# Replacing residues in a nanobody against a Sphingomonas PqqD family protein

The target is a PqqD family protein from an unclassified Sphingomonas.

Target sequence: MDIAPDAIIVRTSEALATEVDGEVVLIRIEDGVYFGLDQIGTEIWRRLAAPKQVSVLFEELREHFEGDSGRIEQETLAFLAELAENRLVLPA

Starting nanobody, numbered sequentially along the chain: QVQLQESGGGLVQAGGSLRLSCTYSGQIDTIKALGWFRQAPGKERETVATIFTAFGSTQYADAVKGRFTISRDNAKDTVYLEMNSLKPEDTAVYYCASRRSFLLPEENYNWGQGTQVTVSS

In silico complex, binder last:
């Protein structure tokens, strides 16, 4: 799934979320499959609590983290693609 | 695949210091996080420290906060664990690991072979 910077991403309504020791665990309702998120995945997921334009998400992450801006964008896109492939997020 | 090789383990007196190194190679552009884990005899493997390559943040287990520092040298494709104020409880085999995803299933990890750290009282 190619995700454009102007795309708007929303969380699925078909998953439950909980937190264990500050890290998000997602449970996909249709089959009960669990997805654990690390510190970075958790931060990105929290910022998807409402529909989010990808470019806005990039800006927020760049302000929050002092890392490499280009790498942040690339890895965020890859993670969003992983979430979409697992039906945990959708384009709006 | 990513290959990892640890070095720098050994015997050290309590209160002493040791620096572990881990050189990574192969498909290193897939690495999202690098970390150190440890396993003491009869215990489960536990996370010690993590560094996120693009995002730059670090995480530490509570037991090592303030004593251990994870760092990375991109020019040498090497991640380090500087261990100070060592205690006998830090005795373990230390493993370097890489992860290609922010999802946490064990299959997303590549592991080194481990290096023994022994802290004598």
């Amino acid at each position: 799934m190619d995700i454009a910077p102007d795309a708007i991403i929303v969380r699925t309504s078909e998953a439950l979320a909980t937190e264990v020791d500050g890290e998000v665990v997602l449970i996909r309702i249709e089959d009960g499959v669990y997805f654990g998120l690390d510190q970075i995945g958790t931060e990105i997921w929290r910022r998807l609590a409402a529909p989010k334009q990808v470019s806005v998400l990039f800006e927020e992450l760049r302000e929050h983290f002092e890392g490499d801006s280009g790498r942040i964008e690339q890895e965020t896109l890859a993670f969003l693609a992983e979430l979409a492939e697992n039906r945990l997020v959708l384009p709006a | 695949q990513v290959q990892l090789q640890e070095s720098g383990g050994g015997l050290v007196q309590a209160g002493g210091s040791l620096r572990l190194s881990c050189t990574y190679s192969g498909q290193i552009d897939t690495i999202k996080a690098l970390g150190w884990f440890r396993q003491a005899p009869g215990k489960e493997r536990e996370t010690v420290a993590t560094i996120f390559t693009a995002f730059g943040s670090t995480q530490y287990a509570d037991a090592v906060k303030g004593r251990f520092t994870i760092s990375r040298d991109n020019a040498k494709d090497t991640v380090y664990l500087e261990m100070n104020s060592l205690k006998p409880e830090d005795t373990a085999v230390y493993y370097c690991a890489s992860r290609r995803s922010f999802l946490l299933p064990e299959e997303n990890y590549n592991w080194g072979q481990g290096t023994q750290v022994t802290v004598s009282s």

Every structure and every effect on binding described here is computed, not measured.

## Round 1: S57V and L103Q

The nanobody receives S57V in CDR2 and L103Q in CDR3, and scores far below the starting design. That design remains the parent, the best so far and the basis for the next replacement.

In the parent, S57 hydrogen-bonds to target Q39 and rests against target F65, while L103 packs against target F79. Valine removes the hydroxyl, and glutamine makes a hydrophobic side chain polar. Either could be costly, but the variant has no reliable pose and the two effects cannot be separated.

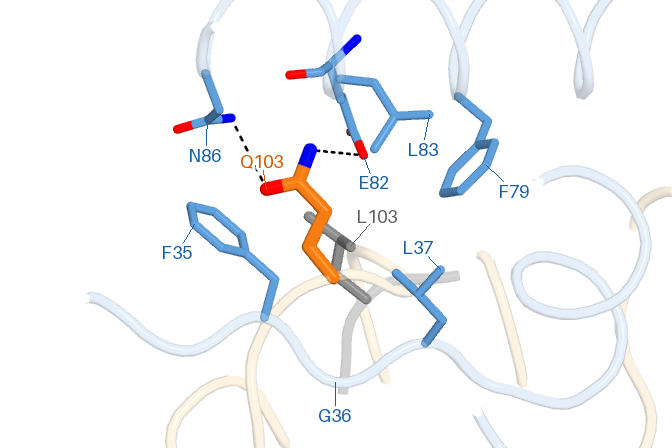
L103Q near target F35, G36, L37, F79 and E82, with the old side chain in gray, the new one in orange and target residues in blue. Dashes in these pictures mark polar contacts in a single prediction; the text goes by what most predictions agree on, which may be fewer bonds.

## Round 2: S101K

The CDR3 replacement S101K is computed to be strongly unfavorable. The parent's serine hydrogen-bonds to target E82. Lysine could in principle form a salt bridge with that glutamate, yet no dependable complex emerges. A plausible reading is that a partner within reach of a short hydroxyl is too close for a long, charged side chain.

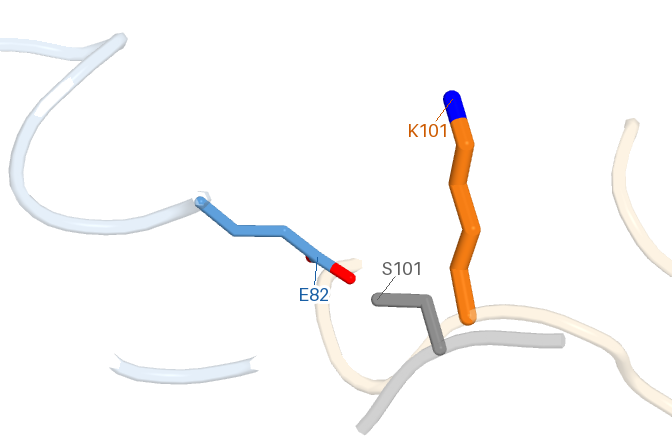
S101K beside target E82.

## Round 3: F55Y

With F55Y in CDR2, the nanobody is a poorer predicted binder than the parent. F55 sits among the hydrophobic target residues I40, F65 and I72. Tyrosine keeps these contacts, touches target E75, and adds hydrogen bonds to target T76 and the backbone of G67. Meanwhile, binder F102 loses its packing against E75.

Burying a hydroxyl means stripping away its water, and the new bonds may not repay that cost.

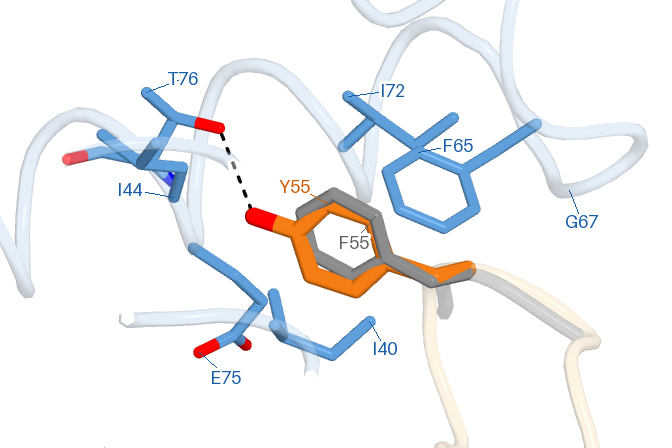
F55Y among target I40, F65, G67, I72, E75 and T76.

## Round 4: L103P

Introducing L103P in CDR3 gives a design that scores far below the parent. Its placement on the target is uncertain, so any explanation rests on the old contacts. Proline lacks leucine's reach toward target F79. It also restricts the backbone between binder F102 and L104, which form main-chain hydrogen bonds with target D38 and G36, respectively.

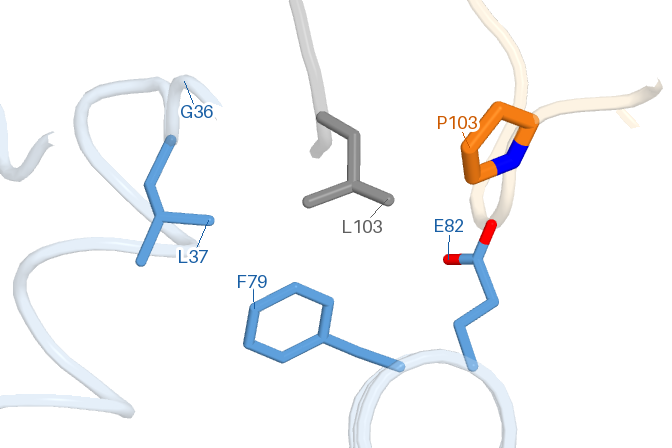
L103P laid onto the parent's pose, near target G36, L37, F79 and E82.

## Round 5: S101R

S101R, in CDR3, makes a much poorer predicted binder. Arginine replaces the hydroxyl that bonds to target E82, and the variant finds no convincing pose. Lysine behaves the same way, which suggests that complementary charge cannot make up for excess length at this position.

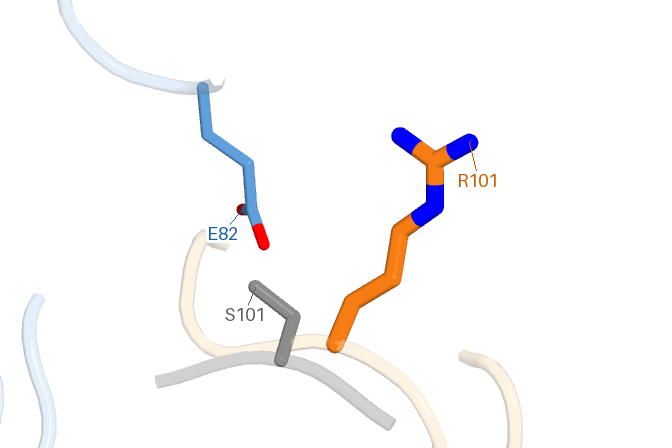
S101R with target E82.

## Round 6: F102W

Replacing a CDR3 ring through F102W is computed to be highly unfavorable. The parent's F102 lies against target D38, I40, E75 and F79, and its backbone bonds to that of D38. No trustworthy arrangement is found for tryptophan. Its fused rings may simply be too large for a site bordered so closely by the target.

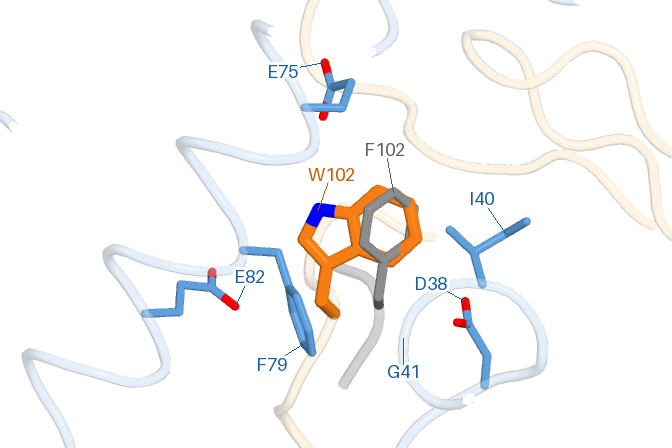
F102W amid target D38, I40, G41, E75 and F79.

## Round 7: F52L and S101R

Together, F52L in CDR2 and S101R in CDR3 score far below the parent. Leucine removes the flat ring that lies across target D38, Q39 and I40, while arginine displaces the serine bonded to target E82. The resulting complex is too uncertain to interpret. Because S101R is very damaging alone, this round says little about leucine at binder position 52.

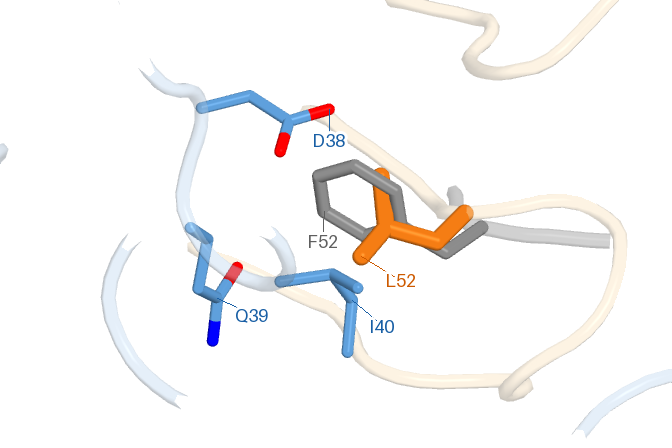
F52L next to target D38, Q39 and I40.

## Round 8: L104I

The CDR3 variant L104I scores about level with the parent and is not carried forward. Isoleucine, like leucine, packs along target G36, L37 and D38 and makes a backbone hydrogen bond with G36. That bond needs no particular side chain, and the packing appears to tolerate a shifted branch point in a hydrophobic group of the same size.

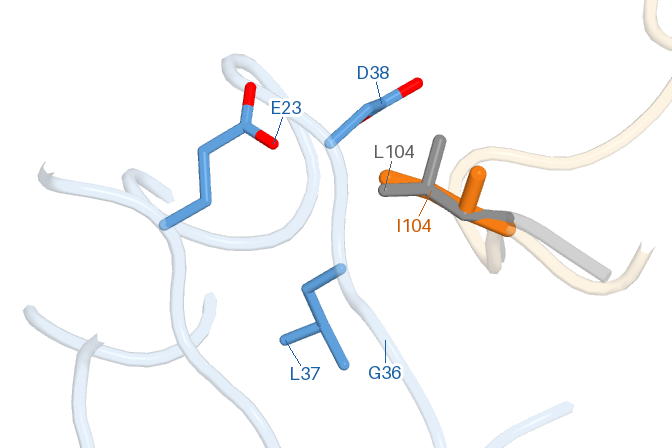
L104I alongside target E23, G36, L37 and D38.

## Round 9: F55E

Placing F55E in CDR2 yields a far poorer predicted binder. The variant cannot be positioned with confidence, but the parent suggests a reason. Glutamate removes the ring that covers target I40, F65 and I72 and offers that nonpolar patch a charge instead. Taken with F55Y, this points to a preference for a wholly nonpolar side chain.

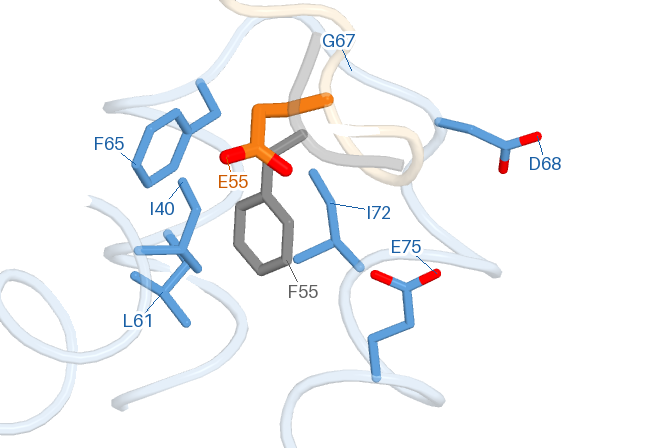
F55E superimposed on the parent's pose, with target I40, L61, F65, D68, I72 and E75.

## Round 10: G56Q

G56Q in CDR2 is computed to be roughly neutral, so the parent keeps its glycine. G56 has no consistent contact with the target, whereas glutamine leans on target G67. At the same time, binder A54 loses its backbone hydrogen bond with target D68. The gain and the loss may offset each other, a reason to inspect the neighbors of any replacement.

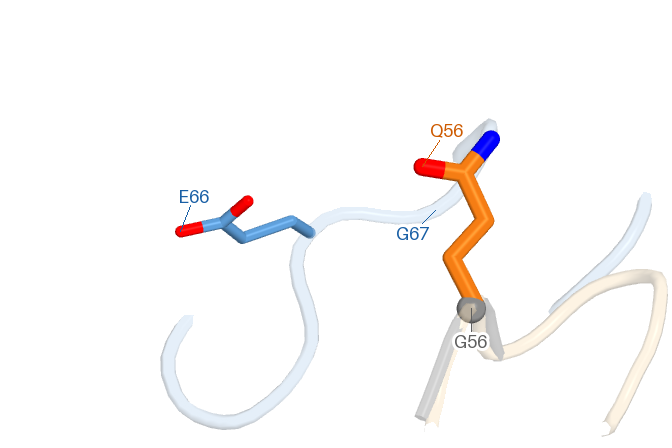
G56Q near target E66 and G67.

## Round 11: K32Y and Q59F

The pair K32Y in CDR1 and Q59F in CDR2 scores below the parent. Binder position 32 trades packing against target E75 for packing and a hydrogen bond with target D38. F59 settles against target Q39, which the original glutamine only grazes, and binder F55 gains contacts with target G67 and E75.

However, binder S57 loses its bond to Q39, and binder F102 loses both its backbone bond and its packing with D38. The new rings may be competing for target residues that are already engaged, though neither can be blamed individually.

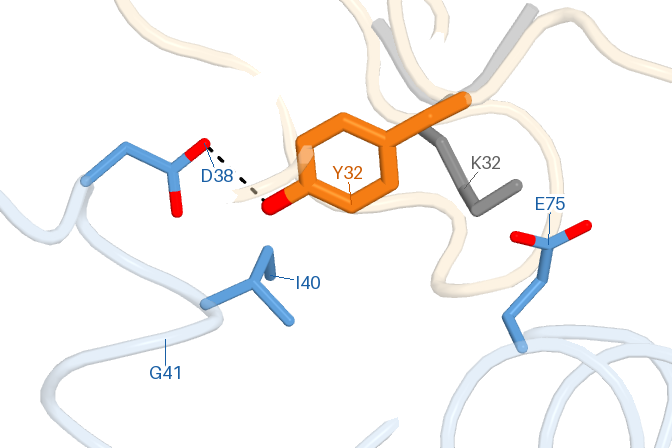
K32Y with target D38, I40, G41 and E75.

## Round 12: L103H

A nanobody carrying L103H in CDR3 is a much poorer predicted binder. Histidine puts a polar ring where leucine meets target F79, and no well-defined binding mode results. Proline here, and glutamine in combination with S57V, fare similarly. The site probably favors both the shape and the hydrophobicity of leucine.

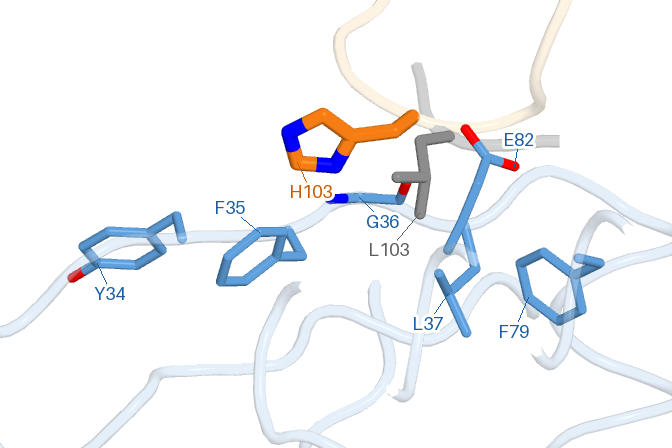
L103H overlaid on the parent's pose, beside target Y34, F35, G36, L37, F79 and E82.

## Round 13: F102Y

F102Y, in CDR3, is computed to be unfavorable. Tyrosine preserves the backbone bond with target D38 and the packing against target D38, I40, E75 and F79. Binder K32 even gains a salt bridge to E75, and binder F55 adds contacts with target G67 and E75.

These contacts do not explain the result. One possibility is that the added hydroxyl, which finds no bonding partner on the target, is costly to accommodate.

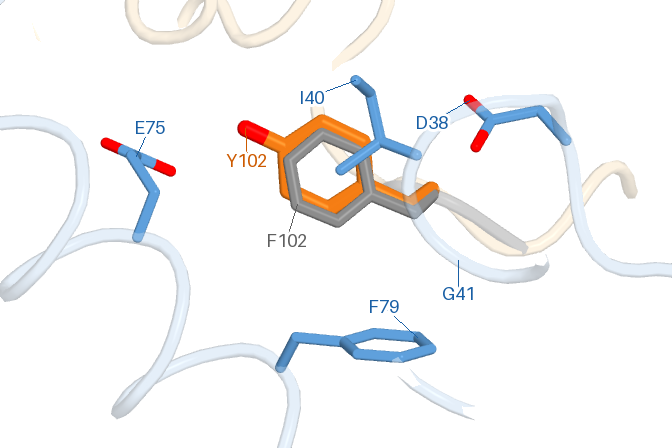
F102Y surrounded by target D38, I40, G41, E75 and F79.

## Round 14: F52Y

With F52Y in CDR2, the design scores above the parent and takes its place. The ring still lies across target D38, Q39 and I40, and its new hydroxyl hydrogen-bonds to D38.

The benefit probably comes from adding a polar bond while leaving the other contacts intact. The same chemical change is unfavorable at binder positions 55 and 102, so the value of a hydroxyl depends on its surroundings.

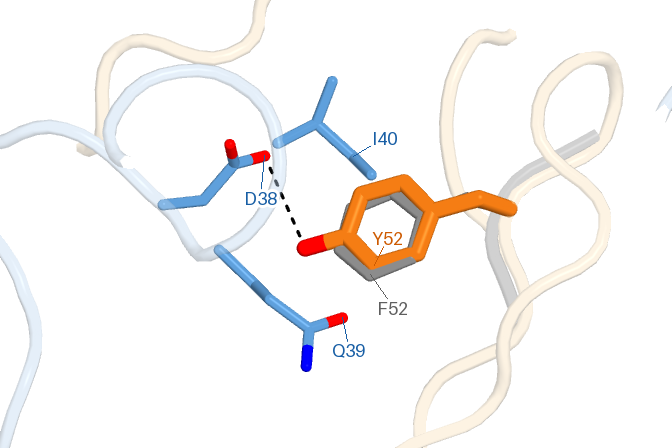
F52Y against target D38, Q39 and I40.

## Round 15: T53P

Adding T53P to CDR2 is computed to be favorable, and the new parent carries both F52Y and T53P. Threonine's hydrogen bond to target R71 disappears, and proline makes no lasting target contact. Nearby, however, binder F55 gains a backbone hydrogen bond with target G67.

Proline restricts backbone rotation and may hold the loop in a shape that suits the target. The G67 bond is unlikely to be the whole explanation, since it also appears in poorer variants.

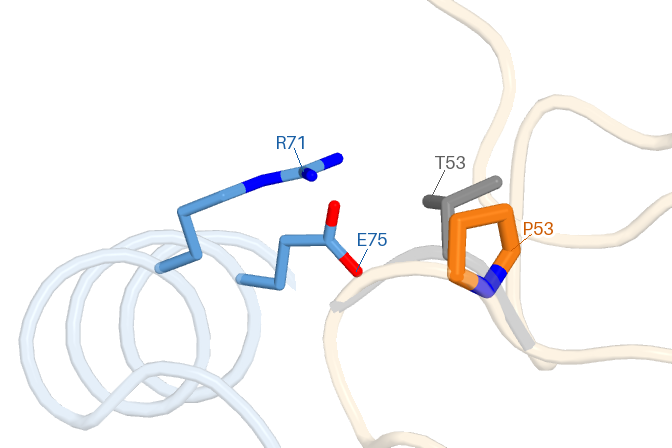
T53P near target R71 and E75.

## Round 16: F102K

The CDR3 replacement F102K scores far below this parent. Lysine keeps the backbone bond with target D38, packs against target D38, I40, G41 and F79, and forms a salt bridge with target E75, which binder F55 now also touches.

Yet binder Y52, A54 and S57 lose their hydrogen bonds to target D38, D68 and Q39, respectively. A flexible, charged chain may fill the ring's space poorly and unsettle CDR2, at a cost the salt bridge cannot cover.

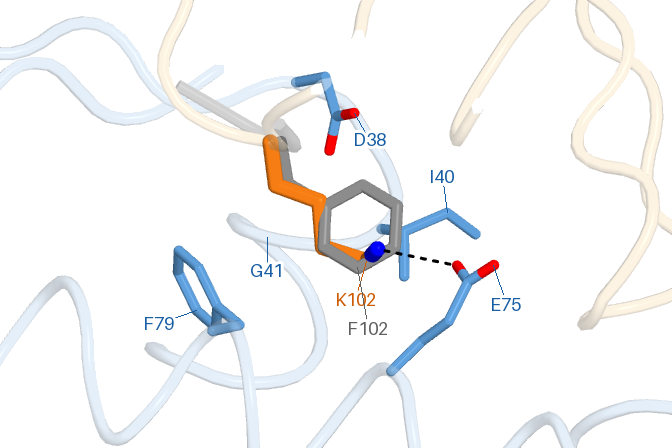
F102K among target D38, I40, G41, E75 and F79.

## Round 17: P53V

P53V in CDR2 produces a poorer predicted binder, so proline stays. Valine brushes target R71, and binder F102 picks up packing against target G41 and I44, but the backbone bond between binder F55 and target G67 is lost. Proline outscores both threonine and valine without steadily touching the target, which supports a role in shaping the loop.

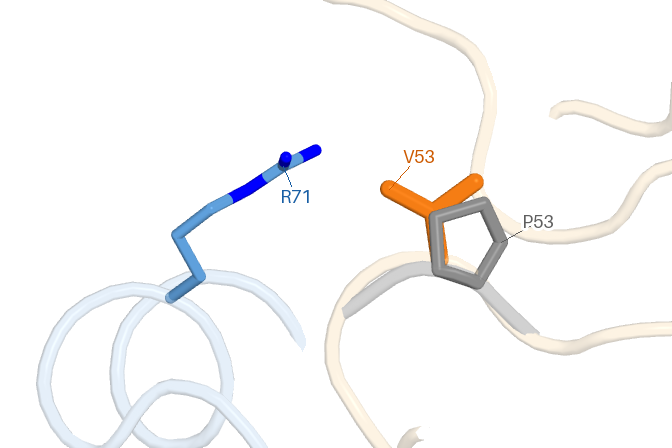
P53V beside target R71.

## Round 18: A54P and F102K

Combining A54P in CDR2 with F102K in CDR3 is computed to be very unfavorable. In the parent, A54 packs against target R71 and E75 and shares a backbone hydrogen bond with target D68, while F102 rests between target I40 and F79.

The variant has no credible pose. Proline lacks a backbone NH and could distort CDR2, but F102K already causes a large drop alone, so the effect of A54P remains unknown.

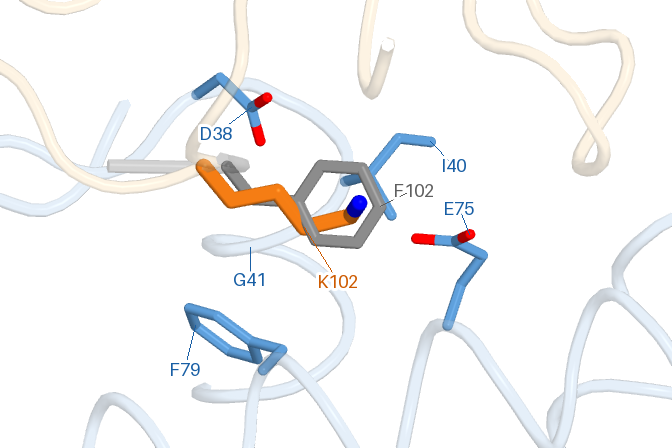
F102K with target D38, I40, G41, E75 and F79.

## Round 19: F102H and P105D

With F102H and P105D, both in CDR3, the nanobody is a better predicted binder and becomes the parent. Histidine retains the backbone bond with target D38 and the packing against target D38, I40 and F79, and adds hydrogen bonds to D38 and target E75. Binder D105 lightly touches target Y34, where proline has no stable contact. Elsewhere, binder F55 gains packing against E75, while binder Y52 and A54 lose their bonds to target D38 and D68.

A compact ring with polar nitrogens may suit this partly hydrophobic, partly acidic site better than tyrosine, tryptophan or lysine. Removing the proline could also let CDR3 adjust. Neither replacement is tested alone, so the credit belongs to the pair.

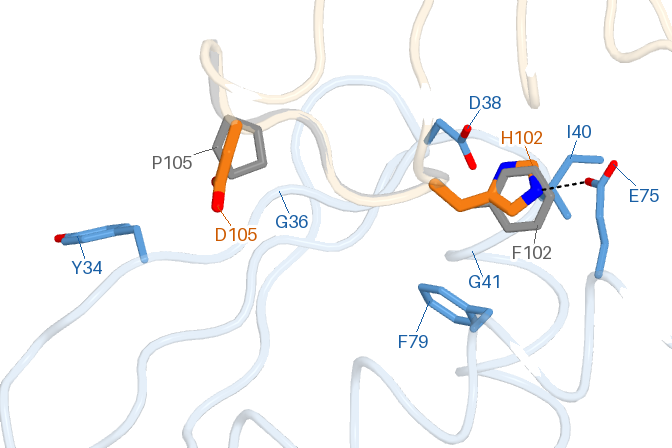
F102H and P105D with target Y34, G36, D38, I40, E75 and F79.

## The design with F52Y, T53P, F102H and P105D

The best design overall carries these four replacements. It scores far above the starting nanobody, and its interface is predicted with confidence.

Final sequence: QVQLQESGGGLVQAGGSLRLSCTYSGQIDTIKALGWFRQAPGKERETVATIYPAFGSTQYADAVKGRFTISRDNAKDTVYLEMNSLKPEDTAVYYCASRRSHLLDEENYNWGQGTQVTVSS

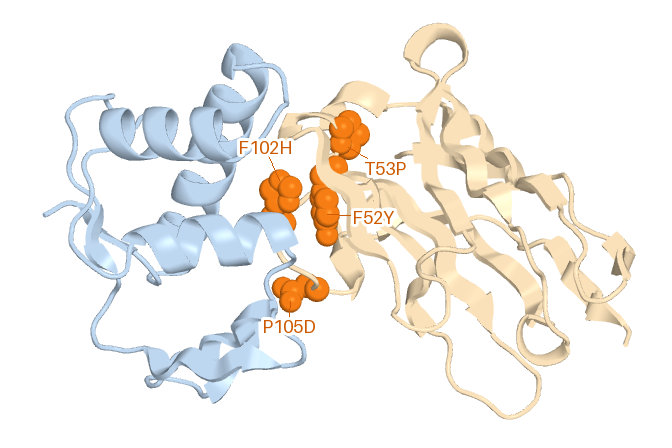
The whole final complex, with the target in pale blue, the binder in pale orange and the side chains that differ from the start as orange spheres.

## What this target wants from a binder

In CDR2, the predictions favor a nonpolar ring at position 55 against target I40, F65 and I72. They favor tyrosine at 52 over target D38, Q39 and I40, although its hydrogen bond is absent from the final complex, and proline at 53, apparently for loop shape. Binder S57 retains its bond to target Q39.

In CDR3, they favor a compact ring at 102 between target I40 and F79, either phenylalanine or, better, histidine paired with D105. Serine suits 101, facing target E82, and leucine suits 103, against target L37 and F79. Position 104 accepts leucine or isoleucine, with its backbone bonded to target G36. Binder R99 keeps a salt bridge with target D38, though no round tests its importance.

The predictions disfavor long cationic side chains at binder positions 101 and 102, larger rings at 102, polar groups at 55, and histidine or proline at 103. New hydrogen bonds and salt bridges appear in both better and poorer designs, so each should be weighed against side-chain fit and the contacts lost elsewhere.